Scientist: The binder covers a helical surface of an archaeal HEPN domain-containing protein, where hydrophobic side chains lie among charged ones.

The target is: MAIRPETKVWWGQAQRDFAIARLTHGERAYDAAVFFCEQASQKALKALILHRTAKMPPRIHNLPELGRLVGVPAKLSRFLAELQPHYIRTRYPDAAGAVTNKIYDGRLSLHFQRGTEKVLDWVRSRLR

The starting antibody Fv is: VH: EVQLVESGGGLVQPKGSLKLSCATSGFTFNEHFMHWVRQAPGKDLEWVARIINGGNFQATYYAASVKDRITISRDDSQSMLYLEMNSLRSEDTAMYYCVRVDFGNPSIGMDFWGQGTTLTVSS VL: EIQMTQTTSSLSASLGDRVTISCRASQDISSYLNWYQQQPDGAVKLLIYYASSPYSGVPSRFSGSGSGTDYSLTITNLEQEDIATYFCQQDDRSRVTFGGGTKLEIK

In silico complex, binder last:
Amino acid sequence: MAIRPETKVWWGQAQRDFAIARLTHGERAYDAAVFFCEQASQKALKALILHRTAKMPPRIHNLPELGRLVGVPAKLSRFLAELQPHYIRTRYPDAAGAVTNKIYDGRLSLHFQRGTEKVLDWVRSRLR
Amino acid sequence: EVQLVESGGGLVQPKGSLKLSCATSGFTFNEHFMHWVRQAPGKDLEWVARIINGGNFQATYYAASVKDRITISRDDSQSMLYLEMNSLRSEDTAMYYCVRVDFGNPSIGMDFWGQGTTLTVSS
Amino acid sequence: EIQMTQTTSSLSASLGDRVTISCRASQDISSYLNWYQQQPDGAVKLLIYYASSPYSGVPSRFSGSGSGTDYSLTITNLEQEDIATYFCQQDDRSRVTFGGGTKLEIK
């Protein structure tokens, strides 16, 4: 099954954002790494929505809702719910109530990277 | 067809400067990470630098051996990659490859390599 | 910085043989390991990415395996065109390193 050019763009950007998450983790910029994990997950789910519907992805930032729309497994749905609060925290430090670099460490960053990798692998299997 | 064509190599004196260029075509340049990789005569491959573009995010990464002497840059409107080298040393003598990154699986592979351009730093 | 070691710098084998080239990382690289073939004329091709995934168009006689710190490339049914130097490369963090290479020759 051929992947539409628009789907390839969203999917490519998801993979690029995940690569950036790994790179920023290597520089110990763990808040940036988590930010890009959220972005990669969001764009991957939107790529799959576009793939299935041939319509522009919704302007939704809620990861659990995006996951529900494409039918992610329960384990990935729980991961997306866990990742969702960091959409706000990594973009708006005053909303987090603390300096972001004290909230995010290498263990937490790696945790979100592992989960995001599973989301991307799951979406990839559905883009064929 | 993906093409990566390096240019700007040549003979330079120690402590001199040189700017390498890589003209790219056949793919959407601004969506790819790019690298410079070098190989001294008879030696191993050595990664030099990486430049990434993630929309509003741009970053450069350098091997420790070249940090502070070398600048990687890109011009997305012209699909060009550059390597500006200053304070050149004899150990910088090498073939320099322009390299594209594939966004397949999570591991980022260097899937297209140019033919290279040679930099020679006189004794 | 992560060091990549290929303890065998040169390997000699016969056509039709099975050969295994080893690569060891100085720390766990979580399978972010690629294999490249450099032909005698200098041309470089990606063979395997993410330790075991073949790149598009790579013959099935090439396979990768391993995890953690220990990785290997296996070539079965060795052919004349496989004369080349083989490099492993890690990309687990912000900096990239290559192994020293293993030159494959046919007896």
């Amino acid at each position: 099954m051929a992947i539409r050019p628009e789907t390839k763009v969203w999917w490519g950007q998801a993979q690029r954002d995940f690569a950036i998450a790994r790179l920023t983790h290597g520089e110990r910029a763990y808040d940036a790494a988590v930010f890009f994990c959220e972005q990669a997950s969001q764009k991957a789910l939107k790529a799959l929505i576009l793939h299935r519907t041939a319509k522009m992805p919704p302007r939704i930032h809620n990861l659990p809702e995006l996951g529900r729309l494409v039918g992610v497994p329960a384990k990935l749905s729980r991961f997306l719910a866990e990742l969702q609060p960091h959409y706000i925290r990594t973009r708006y430090p005053d909303a987090a109530g603390a300096v972001t670099n004290k909230i995010y460490d290498g263990r937490l960053s790696l945790h979100f990277q592992r989960g995001t990798e599973k989301v991307l692998d799951w979406v990839r299997s559905r883009l064929r | 067809e993906v093409q990566l064509v390096e240019s700007g190599g040549g003979l330079v004196q120690p402590k001199g400067s040189l700017k390498l260029s890589c003209a790219t075509s056949g793919f959407t340049f601004n969506e790819h990470f790019m690298h410079w990789v070098r190989q001294a005569p008879g030696k191993d491959l050595e990664w030099v630098a990486r430049i990434i573009n993630g929309g509003n995010f741009q970053a450069t990464y350098y091997a420790a051996s070249v940090k502070d002497r070398i600048t990687i840059s890109r011009d997305d409107s012209q699909s060009m990659l550059y390597l500006e080298m200053n304070s050149l040393r004899s150990e910088d003598t090498a073939m320099y490859y322009c390299v594209r990154v594939d966004f397949g699986n999570p591991s980022i592979g260097m899937d297209f390599w140019g033919q290279g351009t040679t930099l020679t730093v006189s004794s | 910085e992560i060091q990549m070691t290929q303890t065998t710098s040169s390997l000699s084998a016969s056509l039709g043989d099975r050969v295994t080239i080893s690569c060891r990382a100085s720390q766990d690289i979580s399978s972010y390991l690629n294999w490249y073939q450099q032909q005698p004329d200098g041309a470089v091709k990606l063979l395997i990415y993410y330790a075991s995934s073949p790149y598009s168009g790579v013959p099935s006689r090439f396979s990768g395996s391993g995890s953690g710190t220990d990785y290997s490339l296996t070539i079965t049914n060795l052919e004349q065109e496989d004369i080349a130097t083989y490099f492993c490369q890690q990309d687990d963090r912000s900096r990239v390193t290559f192994g020293g290479g293993t030159k494959l020759e046919i007896k």

Colleague: Numbering runs sequentially along each chain, with no antibody scheme. All the structures and binding outcomes are computational estimates, and none has been measured.

Scientist: In the light-chain CDR3, Asp91 makes a backbone hydrogen bond to target Arg22, Asp92 grazes that arginine, and Ser94 hydrogen-bonds to target Glu27. After D91P+D92Q+S94N, does binding go down?

Colleague: Yes, predicted binding falls sharply, with no reliable pose. Proline may distort the loop, and two negative charges near Arg22 disappear.

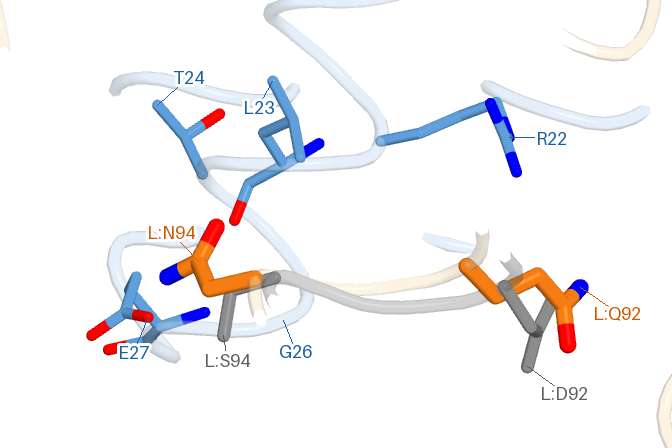
Light-chain S94N and D92Q near target Arg22 and Glu27, with old side chains gray, new ones orange and target residues blue. Throughout, dashed lines are the polar contacts of just the one model drawn; the description keeps to bonds found in a majority of the models.

Scientist: Is heavy-chain G54S with light-chain Y50W+S94N likely to hurt? Gly54 brushes target Arg16 and Ile20, while Tyr50 and Ser94 hydrogen-bond to target Glu117 and Glu27.

Colleague: Yes, the prediction is far worse, and the placement is uncertain. Removing both hydroxyls that meet those glutamates may be the cost.

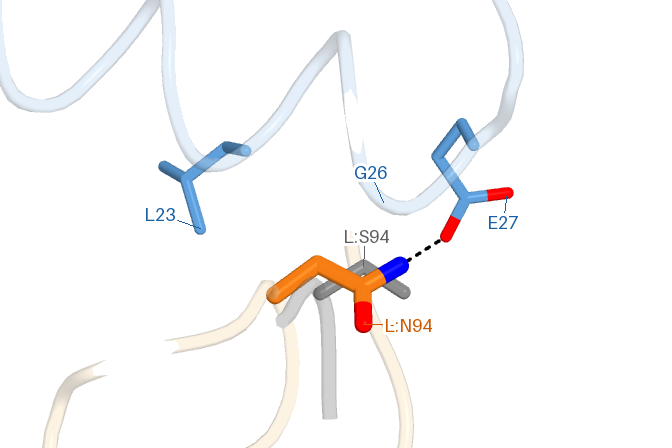
Light-chain S94N beside target Leu23, Gly26 and Glu27.

Scientist: Heavy-chain Arg50 rests on target Leu23. Light-chain Tyr32 lies against target Arg22 and hydrogen-bonds to it and Glu117. Is heavy-chain R50F with light-chain Y32E+S94Q, again changing the Glu27 partner, neutral?

Colleague: No, it is predicted to be very detrimental, with no dependable pose. Glu32 might suit Arg22, but could repel Glu117.

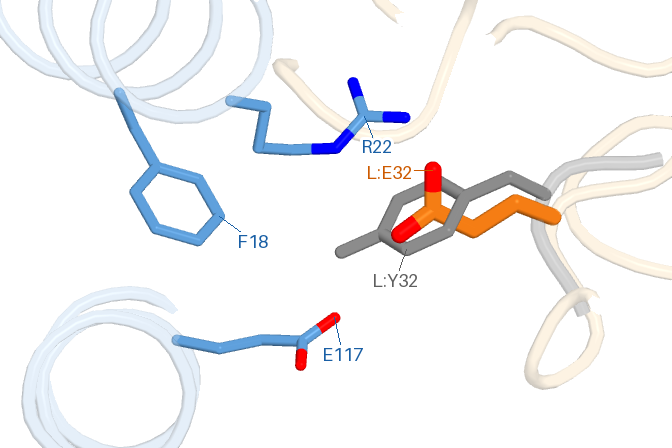
Light-chain Y32E near target Phe18, Arg22 and Glu117.

Scientist: How does heavy-chain N30R+F103L+N105A look? Asn30 skims target Arg16, Phe103 covers target Gln15 and Arg16 and bonds to Gln15 through the backbone, and Asn105 has no steady partner.

Colleague: Poor: modelled binding deteriorates greatly, and no pose is convincing. Arg30 would bring a like charge toward Arg16, one possible cause.

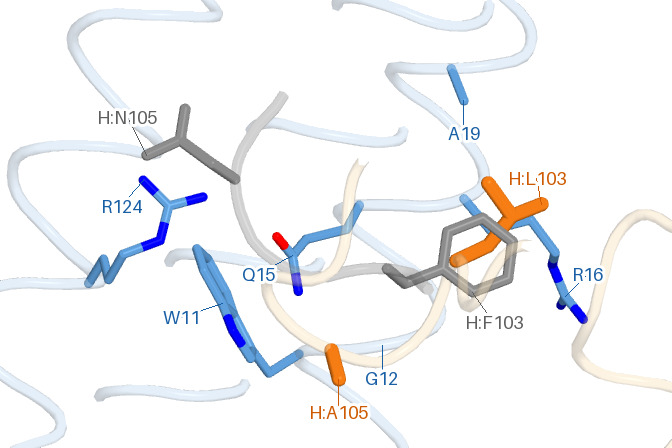
Heavy-chain F103L and N105A near target Gln15, Arg16 and Arg124.

Scientist: Heavy-chain Phe33 spans target Arg16, Ala19, Ile20 and Leu23. Does binding drop with heavy-chain F33I+G54Y and light-chain Y50T, which also replace the glycine near Ile20 and a Glu117 partner?

Colleague: Yes, steeply in the prediction, which finds no clear pose. Isoleucine may cover less of that patch, and threonine is probably too short to reach Glu117.

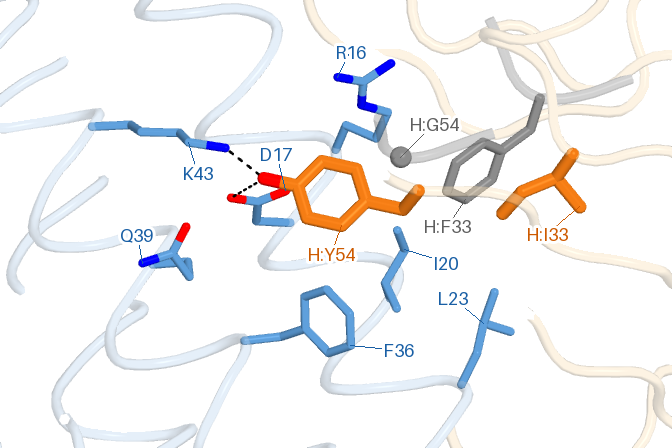
Heavy-chain G54Y and F33I near target Arg16, Asp17, Ile20 and Leu23.

Scientist: Would heavy-chain F33H+I52R+G55K hurt? Like Phe33, Ile52 sits on target Ile20 and Leu23, while Gly55 just reaches target Arg16.

Colleague: Yes, badly, by the prediction, and the pose is unresolved. Polar groups over a hydrophobic patch and extra positive charge near Arg16 could both be costly.

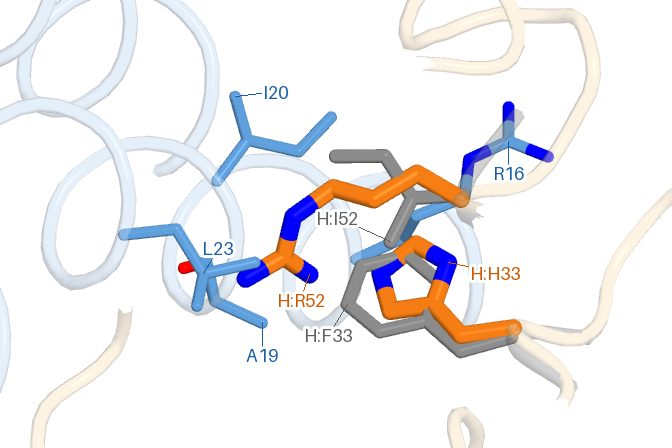
Heavy-chain F33H and I52R near target Arg16, Ile20 and Leu23.

Scientist: Is heavy-chain N105S with light-chain Y32I+S94E neutral? Asn105 has no lasting contact, Tyr32 bridges target Arg22 and Glu117, and Ser94 holds target Glu27.

Colleague: No, computed binding is much poorer, without a trustworthy pose. Isoleucine's side chain cannot hydrogen-bond, and Glu94 would probably repel Glu27.

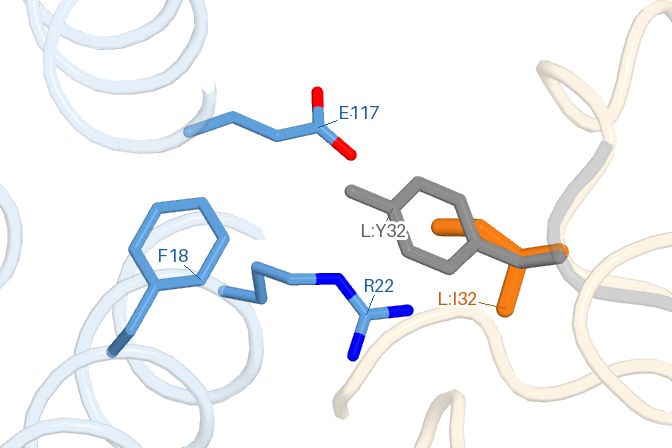
Light-chain Y32I near target Phe18, Arg22 and Glu117.

Scientist: How does heavy-chain R50K+N105T look, changing the arginine on target Leu23 and that unpartnered asparagine?

Colleague: Poor: predicted binding drops heavily, with no settled pose. The contacts don't explain why such mild swaps cost so much.

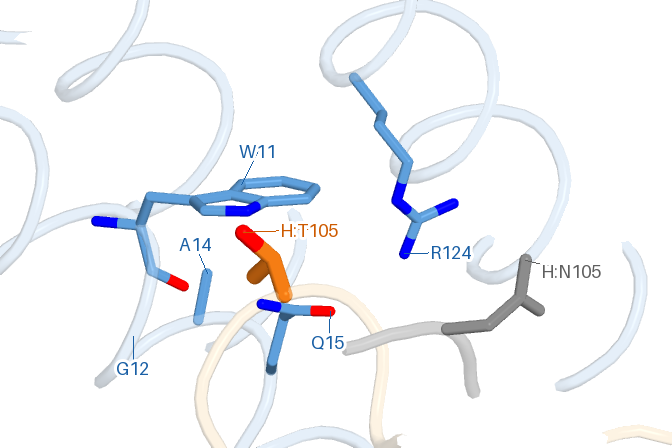
Heavy-chain N105T near target Trp11, Gln15 and Arg124.

Scientist: We still have the starting design, with Ile52 on target Ile20 and Leu23 and Gly54 skirting Arg16 and Ile20. Does heavy-chain I52V+G54S lower binding?

Colleague: No, predicted binding goes up, making this the best design so far. Val52 keeps Leu23, and Ser54 hydrogen-bonds to target Asp17. Heavy-chain Glu31 and Asn105 gain backbone bonds to target Arg16 and Gln15. A small hydroxyl plausibly suits Asp17, so the earlier design with G54S may have suffered from its other swaps.

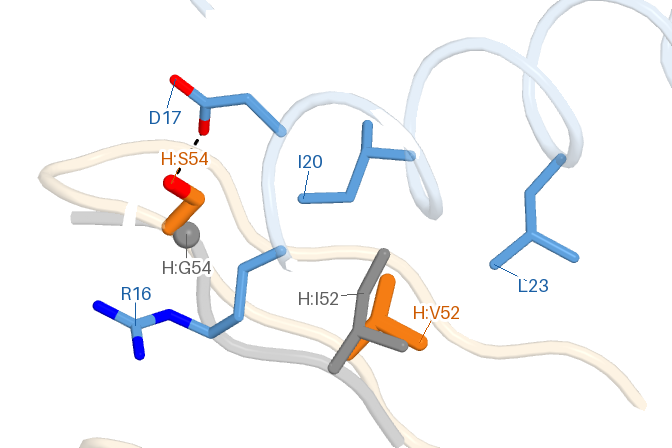
Heavy-chain G54S and I52V near target Asp17, Ile20 and Leu23.

Scientist: On that design, is heavy-chain E31D+P106A with light-chain D92Y likely to hurt? Glu31 has that backbone bond, Pro106 leans on target Arg124, and Asp92 hardly meets target Arg22.

Colleague: No, it is predicted to help, and all three swaps carry forward. Asp31 forms a salt bridge with Arg16 and Tyr92 a backbone bond to Arg22, while Ala106 has no steady contact. Engaging those two arginines probably outweighs the lost packing.

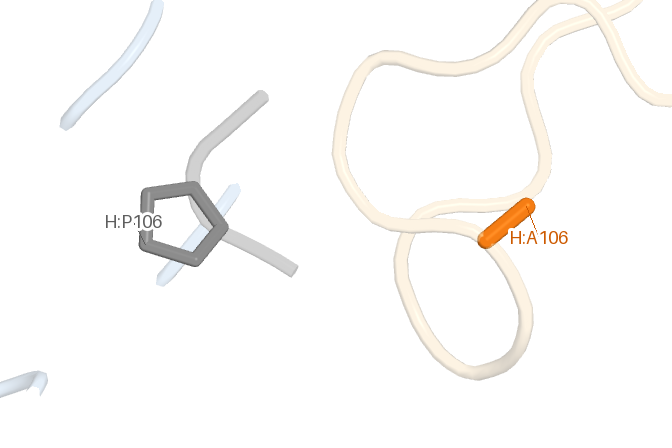
Heavy-chain P106A, with no target residue close enough to draw.

Scientist: Is heavy-chain V52P+S54E neutral? Val52 touches target Leu23, and Ser54 bonds to target Asp17.

Colleague: No, it is predicted to fall far below the best design so far, with no credible pose. Glutamate probably repels Asp17, and proline may strain the loop.

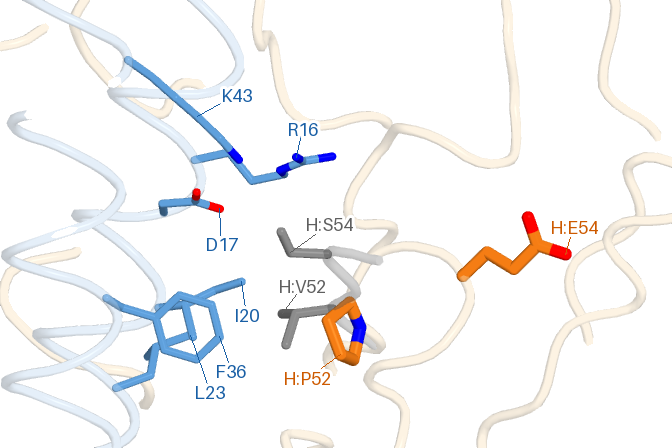
Heavy-chain S54E and V52P near target Asp17, Ile20 and Leu23.

Scientist: How does heavy-chain S54K+N56Y+G104L look? Ser54 holds target Asp17, Asn56 has no regular contact, and Gly104 grazes target Lys8, Trp11 and Gly12.

Colleague: Poor: expected binding is far weaker, and the placement is unreliable. Lysine complements Asp17 in charge, but three larger side chains may crowd the interface.

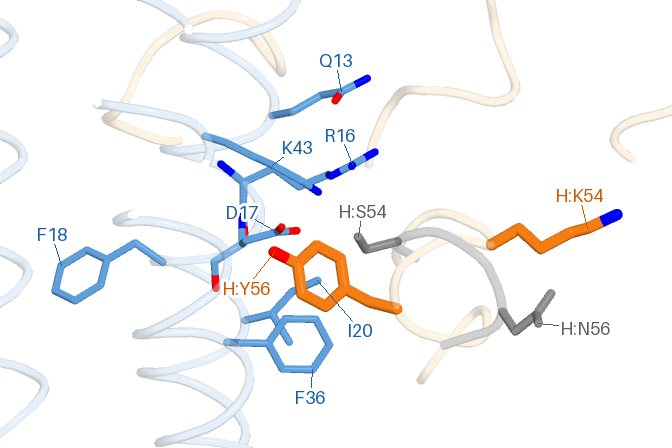
Heavy-chain S54K and N56Y near target Arg16, Asp17 and Phe36.

Scientist: Heavy-chain Phe103 now covers target Gly12, Gln15, Arg16 and Ala19. Light-chain Tyr32 touches target Arg22 and bonds to Glu117, and Tyr92 has its backbone bond to Arg22. Does heavy-chain F103Q with light-chain Y32R+Y92N reduce binding?

Colleague: Yes, predicted binding goes down. Arg32 gains a salt bridge with Glu117, Asn92 adds a bond to Arg22, and Gln103 makes a backbone bond to Arg16. However, Arg32 sits close to positive Arg22, the packing at 103 disappears, and light-chain Asp91 loses its bond. Those costs seem to dominate.

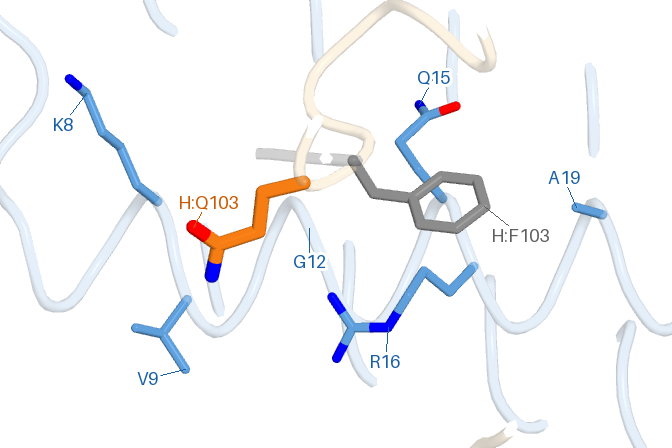
Heavy-chain F103Q near target Gly12, Gln15, Arg16 and Ala19.

Scientist: Would heavy-chain D31N with light-chain Y32I+Y50F hurt? Asp31 pairs with target Arg16, both tyrosines bond to target Glu117, and Tyr50 also rests on target Arg124.

Colleague: Yes, it likely does, according to the prediction. Asn31 makes only a backbone bond to Arg16, Ile32 still touches Arg22, and Phe50 barely reaches Arg124. Losing the salt bridge and both Glu117 bonds probably explains it.

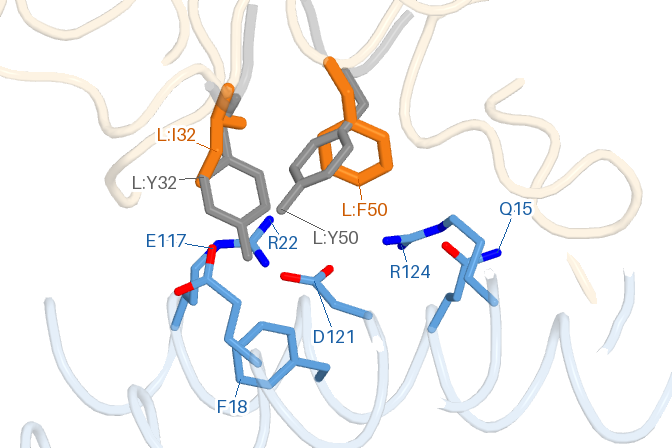
Light-chain Y32I and Y50F near target Arg22, Glu117 and Arg124.

Scientist: Is heavy-chain R50N+S107G neutral? Arg50 lies on target Leu23, and Ser107 brushes target Gln15.

Colleague: Yes, roughly neutral as modelled, so it isn't kept. Asn50 leaves Leu23, and Gly107 still brushes Gln15. Light-chain Tyr32 loses its Glu117 bond, but new packing on target Phe18, Ala19 and Arg22 may compensate. Arg50 therefore looks replaceable in this setting.

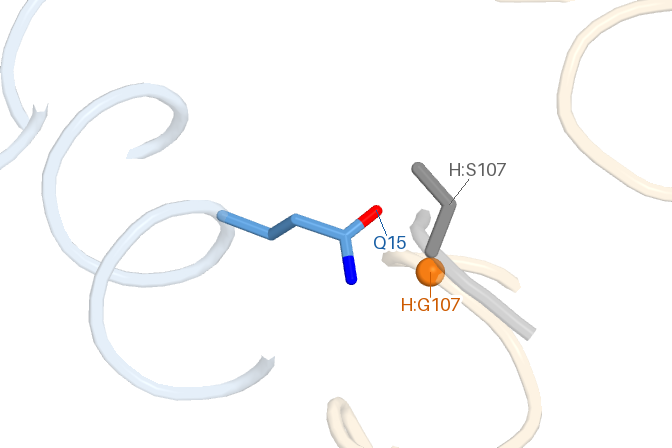
Heavy-chain S107G beside target Gln15.

Scientist: How does heavy-chain F103V+N105R with light-chain V96A look? Phe103 covers the target from Gly12 to Ala19, Asn105 now bonds to target Lys8, and Val96 has no steady contact.

Colleague: Promising: predicted binding improves, giving a new best design so far. Val103 still packs on Gln15 and Arg16, and Ala96 stays out of contact. Arg105 makes a backbone bond to Gln15 and a salt bridge with target Asp121, and lies against Arg124 despite their like charges. Heavy-chain Ala106 now reaches target Phe18 and Arg22. Arginine's reach may help, though no swap is isolated.

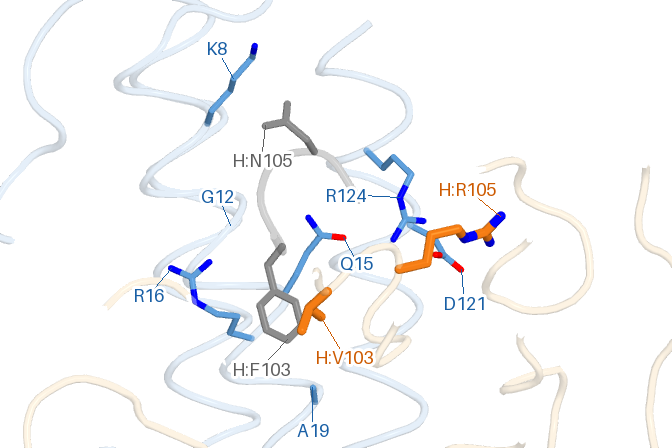
Heavy-chain F103V and N105R near target Gln15, Asp121 and Arg124.

Scientist: Does binding fall with heavy-chain N53D+N56Y+I108L? Asn53 skims target Ile20, Asn56 has no stable partner, and Ile108 sits on target Ala19 and Leu23.

Colleague: Yes, predicted binding declines. Asp53 pairs with Arg16, Tyr56 bonds to target Asp17 and packs as far as Phe36, and Leu108 adds Arg22. But the pose shifts, and heavy-chain Ser54 loses Asp17 while Asp31 loses its backbone bond to Arg16. The new contacts may displace better ones.

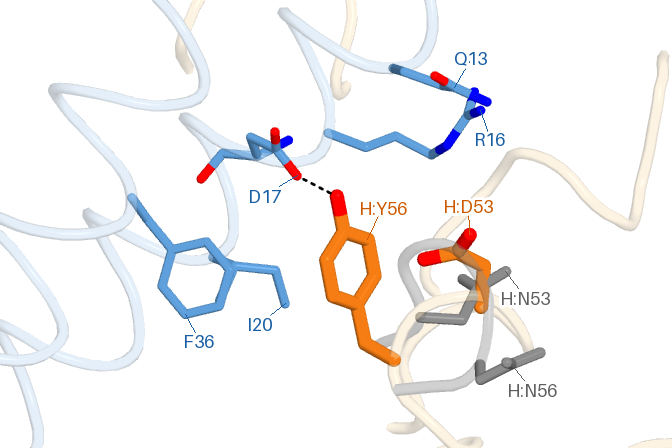
Heavy-chain N56Y and N53D near target Arg16, Asp17, Ile20 and Phe36.

Scientist: Which design is best overall?

Colleague: The one with heavy-chain E31D+I52V+G54S+F103V+N105R+P106A and light-chain D92Y+V96A. Its predicted binding is far better than the start's, with a confidently modelled interface.

Its sequence is: VH: EVQLVESGGGLVQPKGSLKLSCATSGFTFNDHFMHWVRQAPGKDLEWVARIVNSGNFQATYYAASVKDRITISRDDSQSMLYLEMNSLRSEDTAMYYCVRVDVGRASIGMDFWGQGTTLTVSS VL: EIQMTQTTSSLSASLGDRVTISCRASQDISSYLNWYQQQPDGAVKLLIYYASSPYSGVPSRFSGSGSGTDYSLTITNLEQEDIATYFCQQDYRSRATFGGGTKLEIK

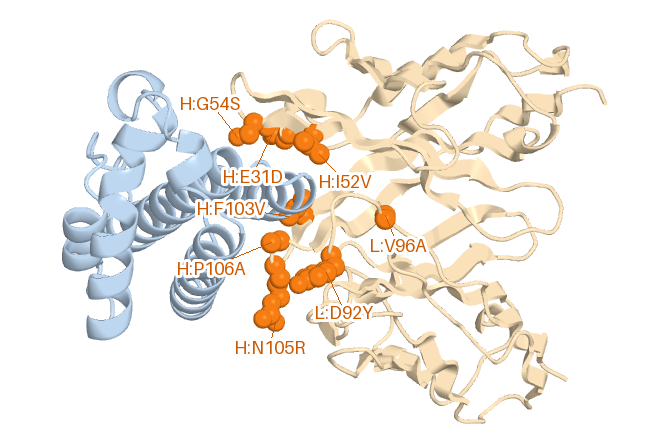
The final complex, with the target pale blue, the binder pale orange and changed side chains as orange spheres.

Scientist: So what does this target want?

Colleague: The predictions favor hydrophobic cover for target Ala19, Ile20 and Leu23, from heavy-chain Phe33, Val52, Phe57, Tyr61 and Ile108, with Val103 against Gln15 and Arg16. Around that, they favor heavy-chain Asp31 for Arg16, small Ser54 for Asp17 and long, positive Arg105 for Asp121. On the light chain, Tyr32 packs on target Arg22, residues 91 and 92 add backbone bonds to it, and the Tyr50 and Ser94 hydroxyls meet Glu117 and Glu27.

They disfavor charge over the hydrophobic patch, acids facing Asp17 or Glu27, losing those hydroxyls, and bulk at heavy-chain 54 or 56. Since the swaps always come in groups, each preference remains an inference.